Designing a minibinder for a DUF4435 domain-containing protein

The target is a DUF4435 domain-containing protein from Pseudomonadota, and the sequence used may represent just one domain of it.

Target sequence: MPKTNISELDRLKSRRRNRELMDTIYSNKSNNYVVHYSCESFYDEEYNTFKSGRITSIGLRNLEDAQTHYWSIWLSAEVKNKEDQIDEYLDELEKDVLDSYFNFIRINSRAHYIHWNMRDINYGFQALEHRYKVLGGEPVIITDDRKFDLARVLVSLYGRNYASHEYTKNGKEYKGRMMVLAAMNNVAVKDAMEGRDEANAFKEKNYKALHMSTLRKLDMLANFFDRAHANKLKNNGTFREKYGFHWIVIFELIKAHPAYTALIVLAAISSAIYKFTDIFSNLITQAR

The site spans several helices, strands and loops. It is rich in arginine, with aromatic, aliphatic and acidic side chains among the positive charges. The binder has 63 residues and meets this surface with two helices.

Starting binder sequence: SEKKLEEKESLQVYIEMTEDDIQYFEDKIAKDPDSDDSKYYRKVVKAKKFYLKQLKEELDALN

A model of the two together, with the target as the first chain:
Amino acid sequence: MPKTNISELDRLKSRRRNRELMDTIYSNKSNNYVVHYSCESFYDEEYNTFKSGRITSIGLRNLEDAQTHYWSIWLSAEVKNKEDQIDEYLDELEKDVLDSYFNFIRINSRAHYIHWNMRDINYGFQALEHRYKVLGGEPVIITDDRKFDLARVLVSLYGRNYASHEYTKNGKEYKGRMMVLAAMNNVAVKDAMEGRDEANAFKEKNYKALHMSTLRKLDMLANFFDRAHANKLKNNGTFREKYGFHWIVIFELIKAHPAYTALIVLAAISSAIYKFTDIFSNLITQAR
Amino acid sequence: SEKKLEEKESLQVYIEMTEDDIQYFEDKIAKDPDSDDSKYYRKVVKAKKFYLKQLKEELDALN
């Protein structure tokens, strides 16, 4: 059996588990939020410390009714009458964003969160928690059972090549897996930025554009979830990557099935009865 | 245990995702190493390699 990974059975179990999780989330959409945030790039710094990019915008979108809670440096500046002074008050404005986010998390202690690869030390829930501490706040920890990483789940369902890094549609070029996936599925990408465009928006201090990009990505991620749950998400997964057929895995599933066990037992009983009948018949015919 | 096996499988998926991203950007750099795009891609590769190290350390800790 020329398999290179730990177990094809474990991969099959993972796909099934993730489908069950999606069904559970879908049945309870009002308690589930899509989360996304935009931050300063860390790419020019040493990566052994949380010197940690500034958070510019955070959004949470309810999966059922699309109600969106959002906070950003741009909006905080407007509320505090500091639109012309953003650079002077960046730490205060950022802390306002994080105060609001963590207050939402604290109040909604039973909510679950759908996210996109938010587990890197430099980007994700830990980075948000660390940044808030740096600014003098007290973060709220979301337990792992309340987090659903859609990016990882899509790899588990469709394979690592489910969306390419580049895609051209109707003469327009899309870059980044999230943008490509949206284009493949006719999901709107207006205002969304990834990669170099997002980095440039930060360098240019375009906090409004970063805010709008975060809002668009919340909508995109909600759409990806709904389409994936409905088996309507267009993707580049091959048949093997989606279904993982391997004769060992298929055989182990058949052996574990109660119907297979019942068939083996029936076959053994039938064989024993046949042998008994044959022996008894031979004894009777030889007794003369 | 089954929970520990699930964590290992999940980490392996994250490692595969990250390795594929690194390979893509390294291929782009090799094609045009002096471009402004490649200056950006080098920064991305550096960050993803740091994350990949973190993922591998997490996986090793489960053994």
């Amino acid at each position: 059996m020329p398999k290179t990974n730990i177990s094809e059975l474990d991969r099959l179990k993972s796909r099934r588990r993730n489908r069950e999780l999606m069904d559970t989330i879908y049945s309870n959409k009002s308690n589930n939020y899509v989360v996304h945030y935009s931050c300063e790039s860390f790419y020019d710094e040493e990566y052994n410390t949380f010197k940690s990019g500034r958070i510019t915008s955070i959004g949470l979108r309810n999966l059922e009714d699309a109600q969106t809670h959002y906070w950003s440096i741009w909006l905080s500046a407007e509320v505090k009458n500091k639109e012309d002074q953003i650079d002077e008050y960046l730490d205060e404005l950022e802390k306002d964003v994080l105060d609001s986010y963590f207050n939402f998390i604290r109040i909604n202690s039973r909510a679950h969160y759908i996210h996109w690869n938010m587990r890197d030390i430099n980007y994700g829930f830990q980075a948000l928690e660390h940044r808030y501490k740096v600014l003098g706040g007290e973060p709220v920890i979301i337990t792992d059972d309340r987090k659903f990483d859609l990016a990882r789940v899509l790899v588990s369902l469709y394979g690592r090549n489910y969306a390419s890094h580049e895609y051209t549609k109707n003469g327009k070029e899309y870059k980044g897996r999230m943008m490509v996936l949206a284009a493949m599925n006719n999901v709107a990408v207006k205002d969304a930025m990834e990669g170099r465009d997002e980095a440039n928006a930060f360098k240019e201090k375009n906090y409004k554009a970063l805010h709008m990009s975060t809002l668009r990505k919340l909508d995109m991620l909600a759409n990806f979830f709904d389409r994936a749950h409905a088996n309507k998400l267009k993707n580049n997964g091959t048949f093997r990557e989606k279904y993982g057929f391997h004769w060992i895995v298929i055989f182990e599933l058949i052996k574990a099935h109660p119907a297979y066990t019942a068939l083996i037992v029936l076959a053994a009983i039938s064989s024993a009865i046949y042998k008994f009948t044959d022996i008894f018949s031979n004894l009777i015919t030889q007794a003369r | 245990s089954e929970k520990k096996l699930e964590e290992k499988e999940s980490l392996q998926v994250y490692i595969e995702m990250t390795e594929d991203d690194i390979q893509y950007f390294e291929d782009k750099i090799a094609k045009d190493p002096d471009s402004d795009d490649s200056k950006y891609y080098r920064k991305v590769v550096k960050a993803k390699k740091f994350y990949l190290k973190q993922l591998k350390e997490e996986l090793d800790a489960l053994n």

All structures here are computed, and every effect comes from comparing predicted interfaces, not from measurement. Each design is judged against the working design, meaning the best so far, which at first is the starting sequence.

What does Glu6Ile do, near the start of the binder's first helix? It brings a predicted gain. Glu6 lies against the target's Arg17 and forms a salt bridge with it, while isoleucine keeps the contact without the charge. An arginine has a hydrocarbon stretch below its charged tip, which may suit a nonpolar neighbor, and the binder's Glu9 already offers Arg17 an acidic partner. Ile6 enters the working design.

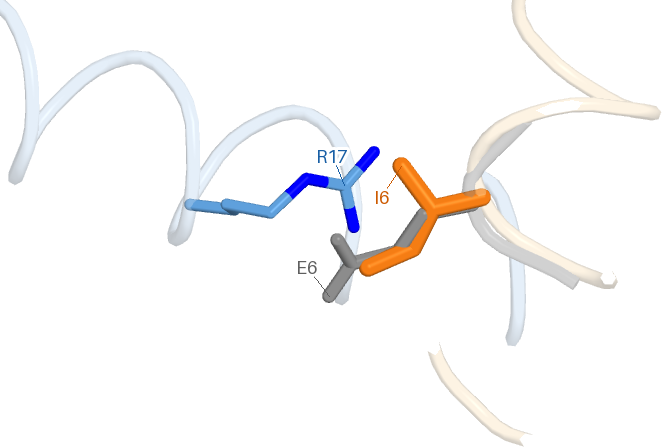
Glu6Ile beside the target's Arg17, with the old side chain in gray, the new one in orange and target residues in blue. The close-ups each come from a single predicted structure, whose polar contacts are dashed; the text follows the consensus of the predictions, so the two can differ.

How does Glu16Asp, further along that helix, compare? The calculation is indifferent to it. Glu16 only grazes the target's Arg160, whereas the shorter aspartate forms a salt bridge with it. Meanwhile the binder's Met17 trades contacts with the target's Ala151 and Arg152 for contacts with Arg160 and Arg177. These changes may offset one another, and the working design keeps Glu16.

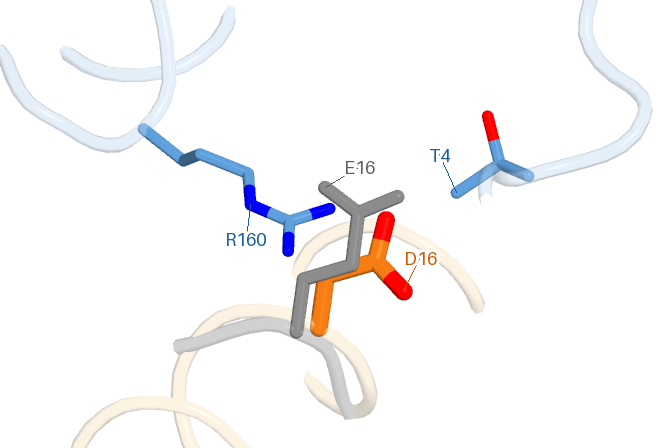
Glu16Asp, shown with the target's Thr4 and Arg160.

What comes of Gln54Met in the second helix? It is predicted to be harmless, but no improvement. Glutamine brushes the target's Arg119 and Ile121, and methionine settles against Ile121. Although two nonpolar side chains make a reasonable pair, this one apparently adds little, so Gln54 stays.

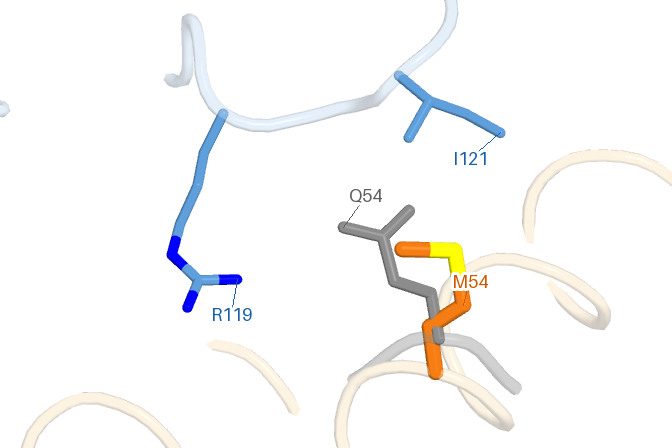
Gln54Met, shown with the target's Arg119 and Ile121.

And Ala47Gly, also in the second helix? The two versions are about level by the score. Alanine's methyl group rests on the target's Tyr43, while glycine only skims the target's Tyr43 and Phe50. The binder's Lys46 and its own Phe50 both pick up contacts with the target's Phe50, perhaps making up the difference. Ala47 is retained.

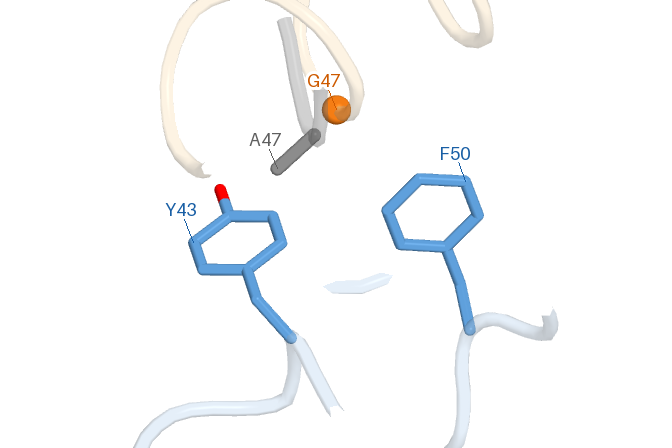
Ala47Gly, shown with the target's Tyr43 and Phe50.

What happens with Tyr24Glu, late in the first helix? The result is a large predicted loss. Tyrosine lies against the target's His165 and Glu166 and hydrogen bonds to Glu166. Glutamate still touches His165 and bonds to its backbone, but loses Glu166 altogether. The likely cost comes from giving up a broad ring and a hydrogen bond donor while bringing a negative charge near an acidic residue. Tyr24 remains.

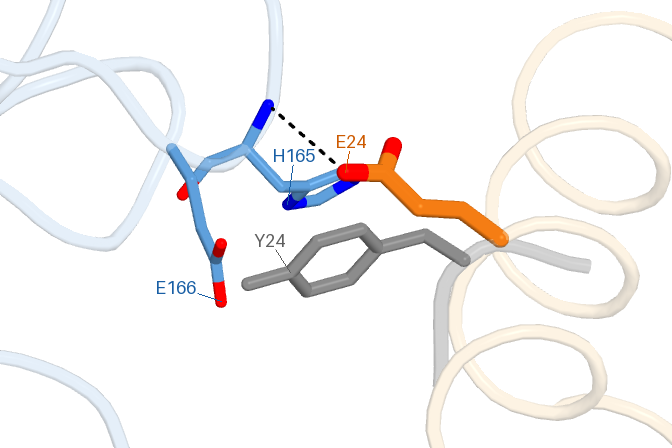
Tyr24Glu, shown with the target's His165 and Glu166.

How does Val13Ile fare, midway along the first helix? It is expected neither to help nor to hurt. Valine sits against the target's Arg152 and Val155, and isoleucine keeps both while reaching Ser156. The patch seems to accept either branched side chain without rewarding the extra carbon, and the working design keeps valine.

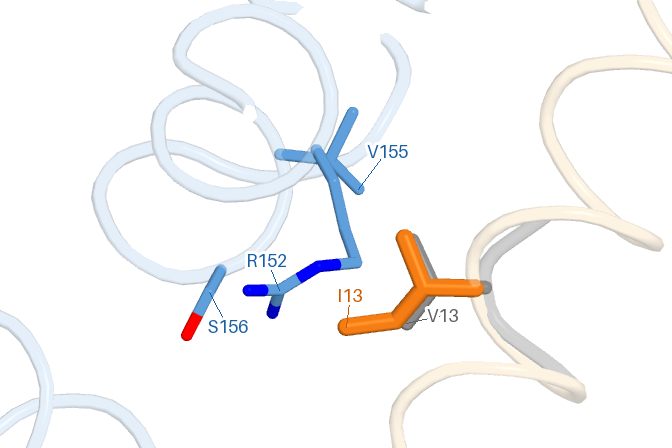
Val13Ile, shown with the target's Arg152, Val155 and Ser156.

What about Ser10Gln, a turn earlier? This substitution is favored by the calculation. Serine makes a hydrogen bond to the target's Arg152, whereas glutamine lies against that arginine. A longer side chain that is still polar may cover more of it, outweighing the lost bond. Gln10 joins Ile6 in the working design.

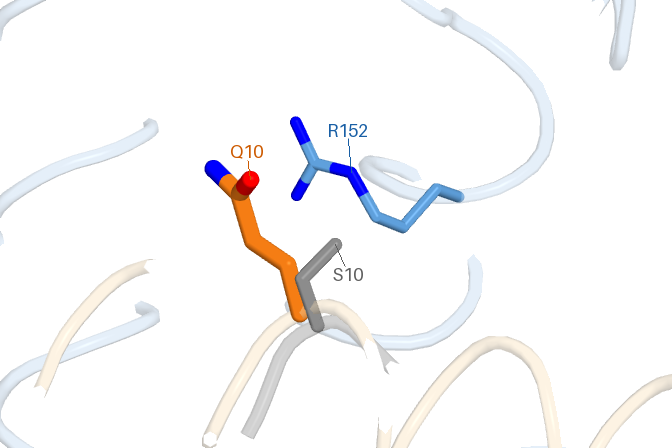
Ser10Gln, shown with the target's Arg152.

Where does Gln10Leu at the same position lead? The design is inferior by the score. Leucine leans on the target's Arg152 just as glutamine does, so the contacts alone do not explain the drop. One possibility is that an amide sits more comfortably than a branched hydrocarbon beside the charged tip of this arginine. Gln10 is kept.

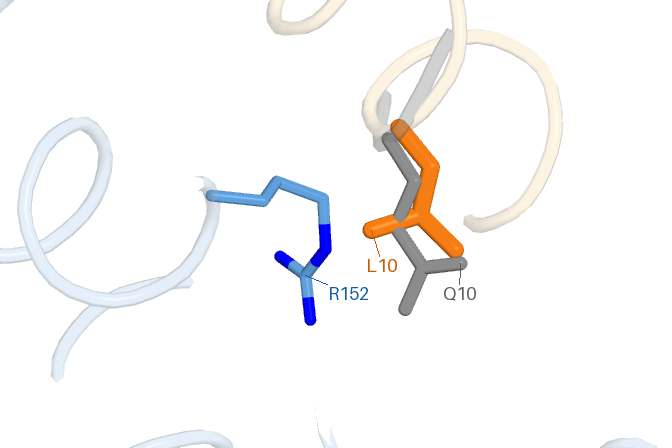
Gln10Leu, shown with the target's Arg152.

What is the effect of Asp36Glu, at the start of the second helix? There is no appreciable predicted change. Both acids make only glancing contact with the target's Arg196, so the added length finds no new partner. Elsewhere, the binder's Gln12 loses touch with the target's Thr4. Asp36 stays.

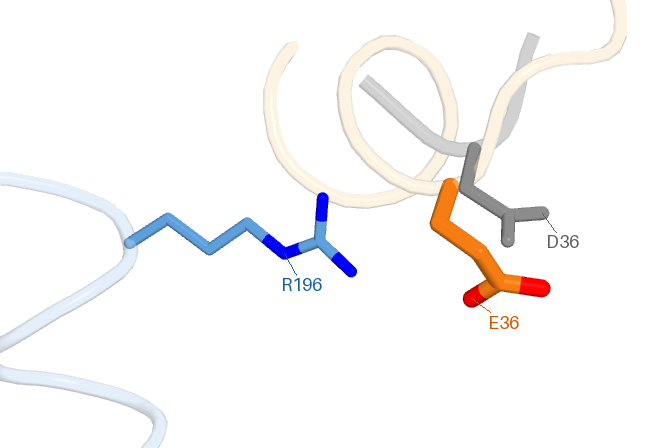
Asp36Glu, shown with the target's Arg196.

How does the neighboring Asp37Glu turn out? The calculation rates it about the same as the working design. Aspartate forms a salt bridge with the target's Arg196, and glutamate forms one with Lys175 instead, a seemingly even exchange. The binder's Gln12 also loses the target's Thr4 and Ile6, and its Glu16 loses a salt bridge that the working design by now makes with Arg160. The substitution is not carried forward.

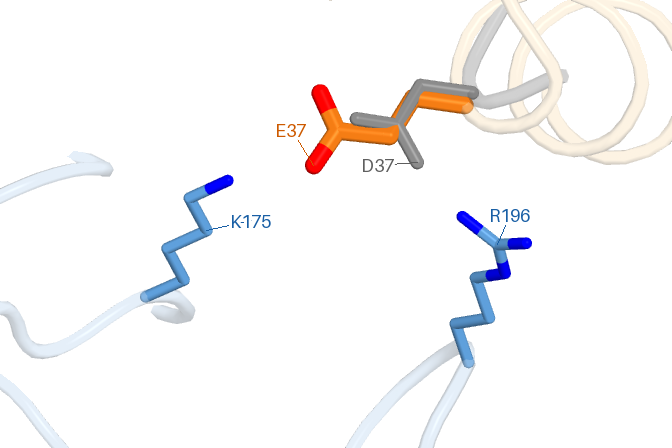
Asp37Glu, shown with the target's Lys175 and Arg196.

What follows from Glu9Thr, back in the first helix? It is predicted to be harmful. Glutamate touches and hydrogen bonds to the target's Ser14 and forms a salt bridge with Arg17. The short, neutral threonine does none of this and contacts the target's Ile6 instead. New contacts from the binder's Leu5 to the target's Asp10, and from Lys46 to the target's Tyr43, apparently cannot replace those polar links. Glu9 remains.

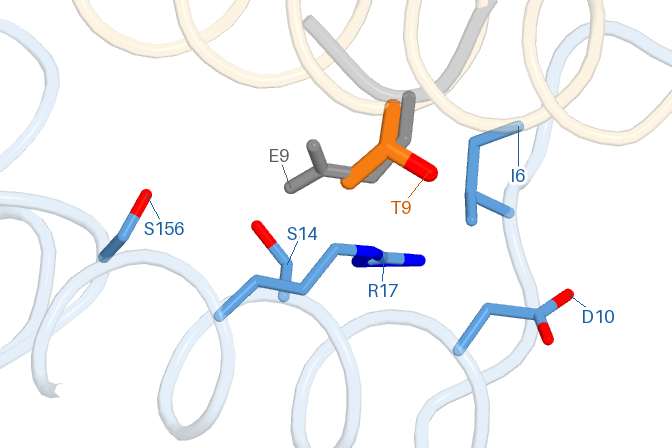
Glu9Thr, shown with the target's Ile6, Asp10, Ser14, Arg17 and Ser156.

What does Leu11Trp do, two residues along? It is strongly disfavored by the calculation. Leucine and tryptophan alike make only marginal contact with the target's Arg119, so the direct contacts explain little. Elsewhere, the binder's Gln12 loses the target's Thr4 and Ile6, and its Glu58 loses a salt bridge with Arg119. The bulky ring may disturb how the binder's helices sit together or against the target. Leu11 is retained.

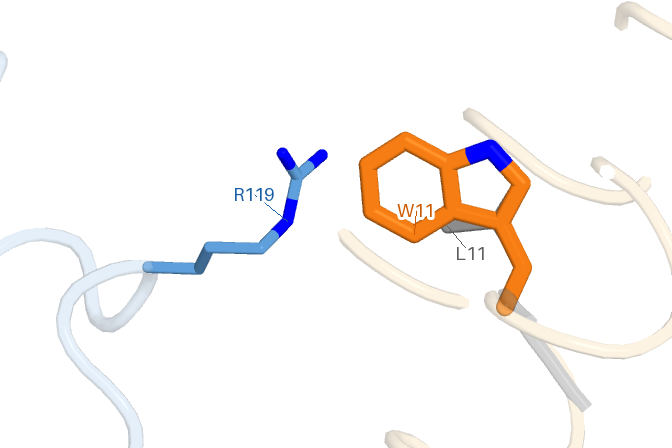
Leu11Trp, shown with the target's Arg119.

How does Glu58Gln compare, near the end of the second helix? It comes out as neutral in the prediction. The salt bridge with the target's Arg119 becomes a hydrogen bond, and the binder's Lys46 gains a hydrogen bond to the target's Asn48. A polar partner for Arg119 seems sufficient here, charged or not. The working design keeps Glu58.

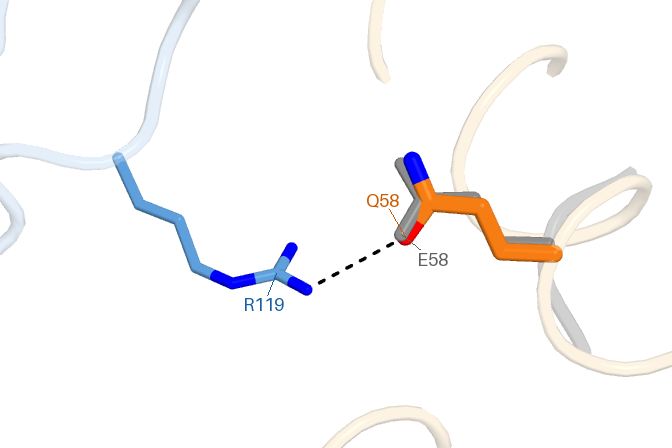
Glu58Gln, shown with the target's Arg119.

And what of Phe25Lys, late in the first helix? It is expected to help. Neither side chain has a lasting contact with the target, so the effect is presumably indirect. The binder's Asp36 now rests against the target's Arg196, and Asp37 gains a salt bridge with Lys175. Against that, the binder's Asp21 loses its links to His165 and Arg177, and Gln12 loses the target's Thr4. The binder may be seated slightly differently, though the contacts do not establish why that is better. Lys25 is carried forward.

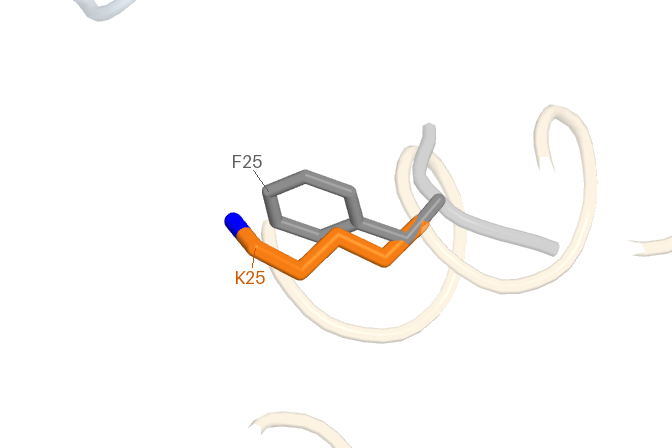
Phe25Lys, with no target residue close enough to be drawn.

The best design overall is therefore Glu6Ile + Ser10Gln + Phe25Lys. It is far superior to the start by the score, and its interface is predicted with confidence.

Final binder sequence: SEKKLIEKEQLQVYIEMTEDDIQYKEDKIAKDPDSDDSKYYRKVVKAKKFYLKQLKEELDALN

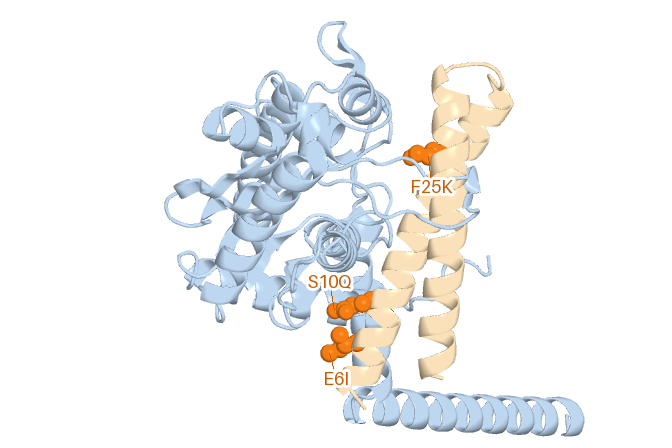
The whole final complex, with the target in pale blue, the binder in pale orange and the side chains that differ from the start as orange spheres.

So what does this target want from a binder? Along the first helix, the predictions favor isoleucine at position 6 against the target's Arg17, glutamate at 9 for Ser14 and Arg17, glutamine at 10 beside Arg152, and tyrosine at 24 across His165 and Glu166. Valine or isoleucine serves at 13, and lysine is preferred to phenylalanine at 25. The binder's Tyr14, Met17, Asp20, Tyr40 and Tyr51 also carry the modelled interface, though none is varied here.

The second helix tolerates the substitutions tried: either acid at 36 or 37, alanine or glycine at 47, glutamine or methionine at 54, and glutamate or glutamine at 58. The predictions weigh against threonine at 9 and leucine at 10, and most heavily against tryptophan at 11 and glutamate at 24. Despite the site's many arginines, they favor a mix of well-placed acids, neutral polar groups and nonpolar surfaces over simply adding negative charge.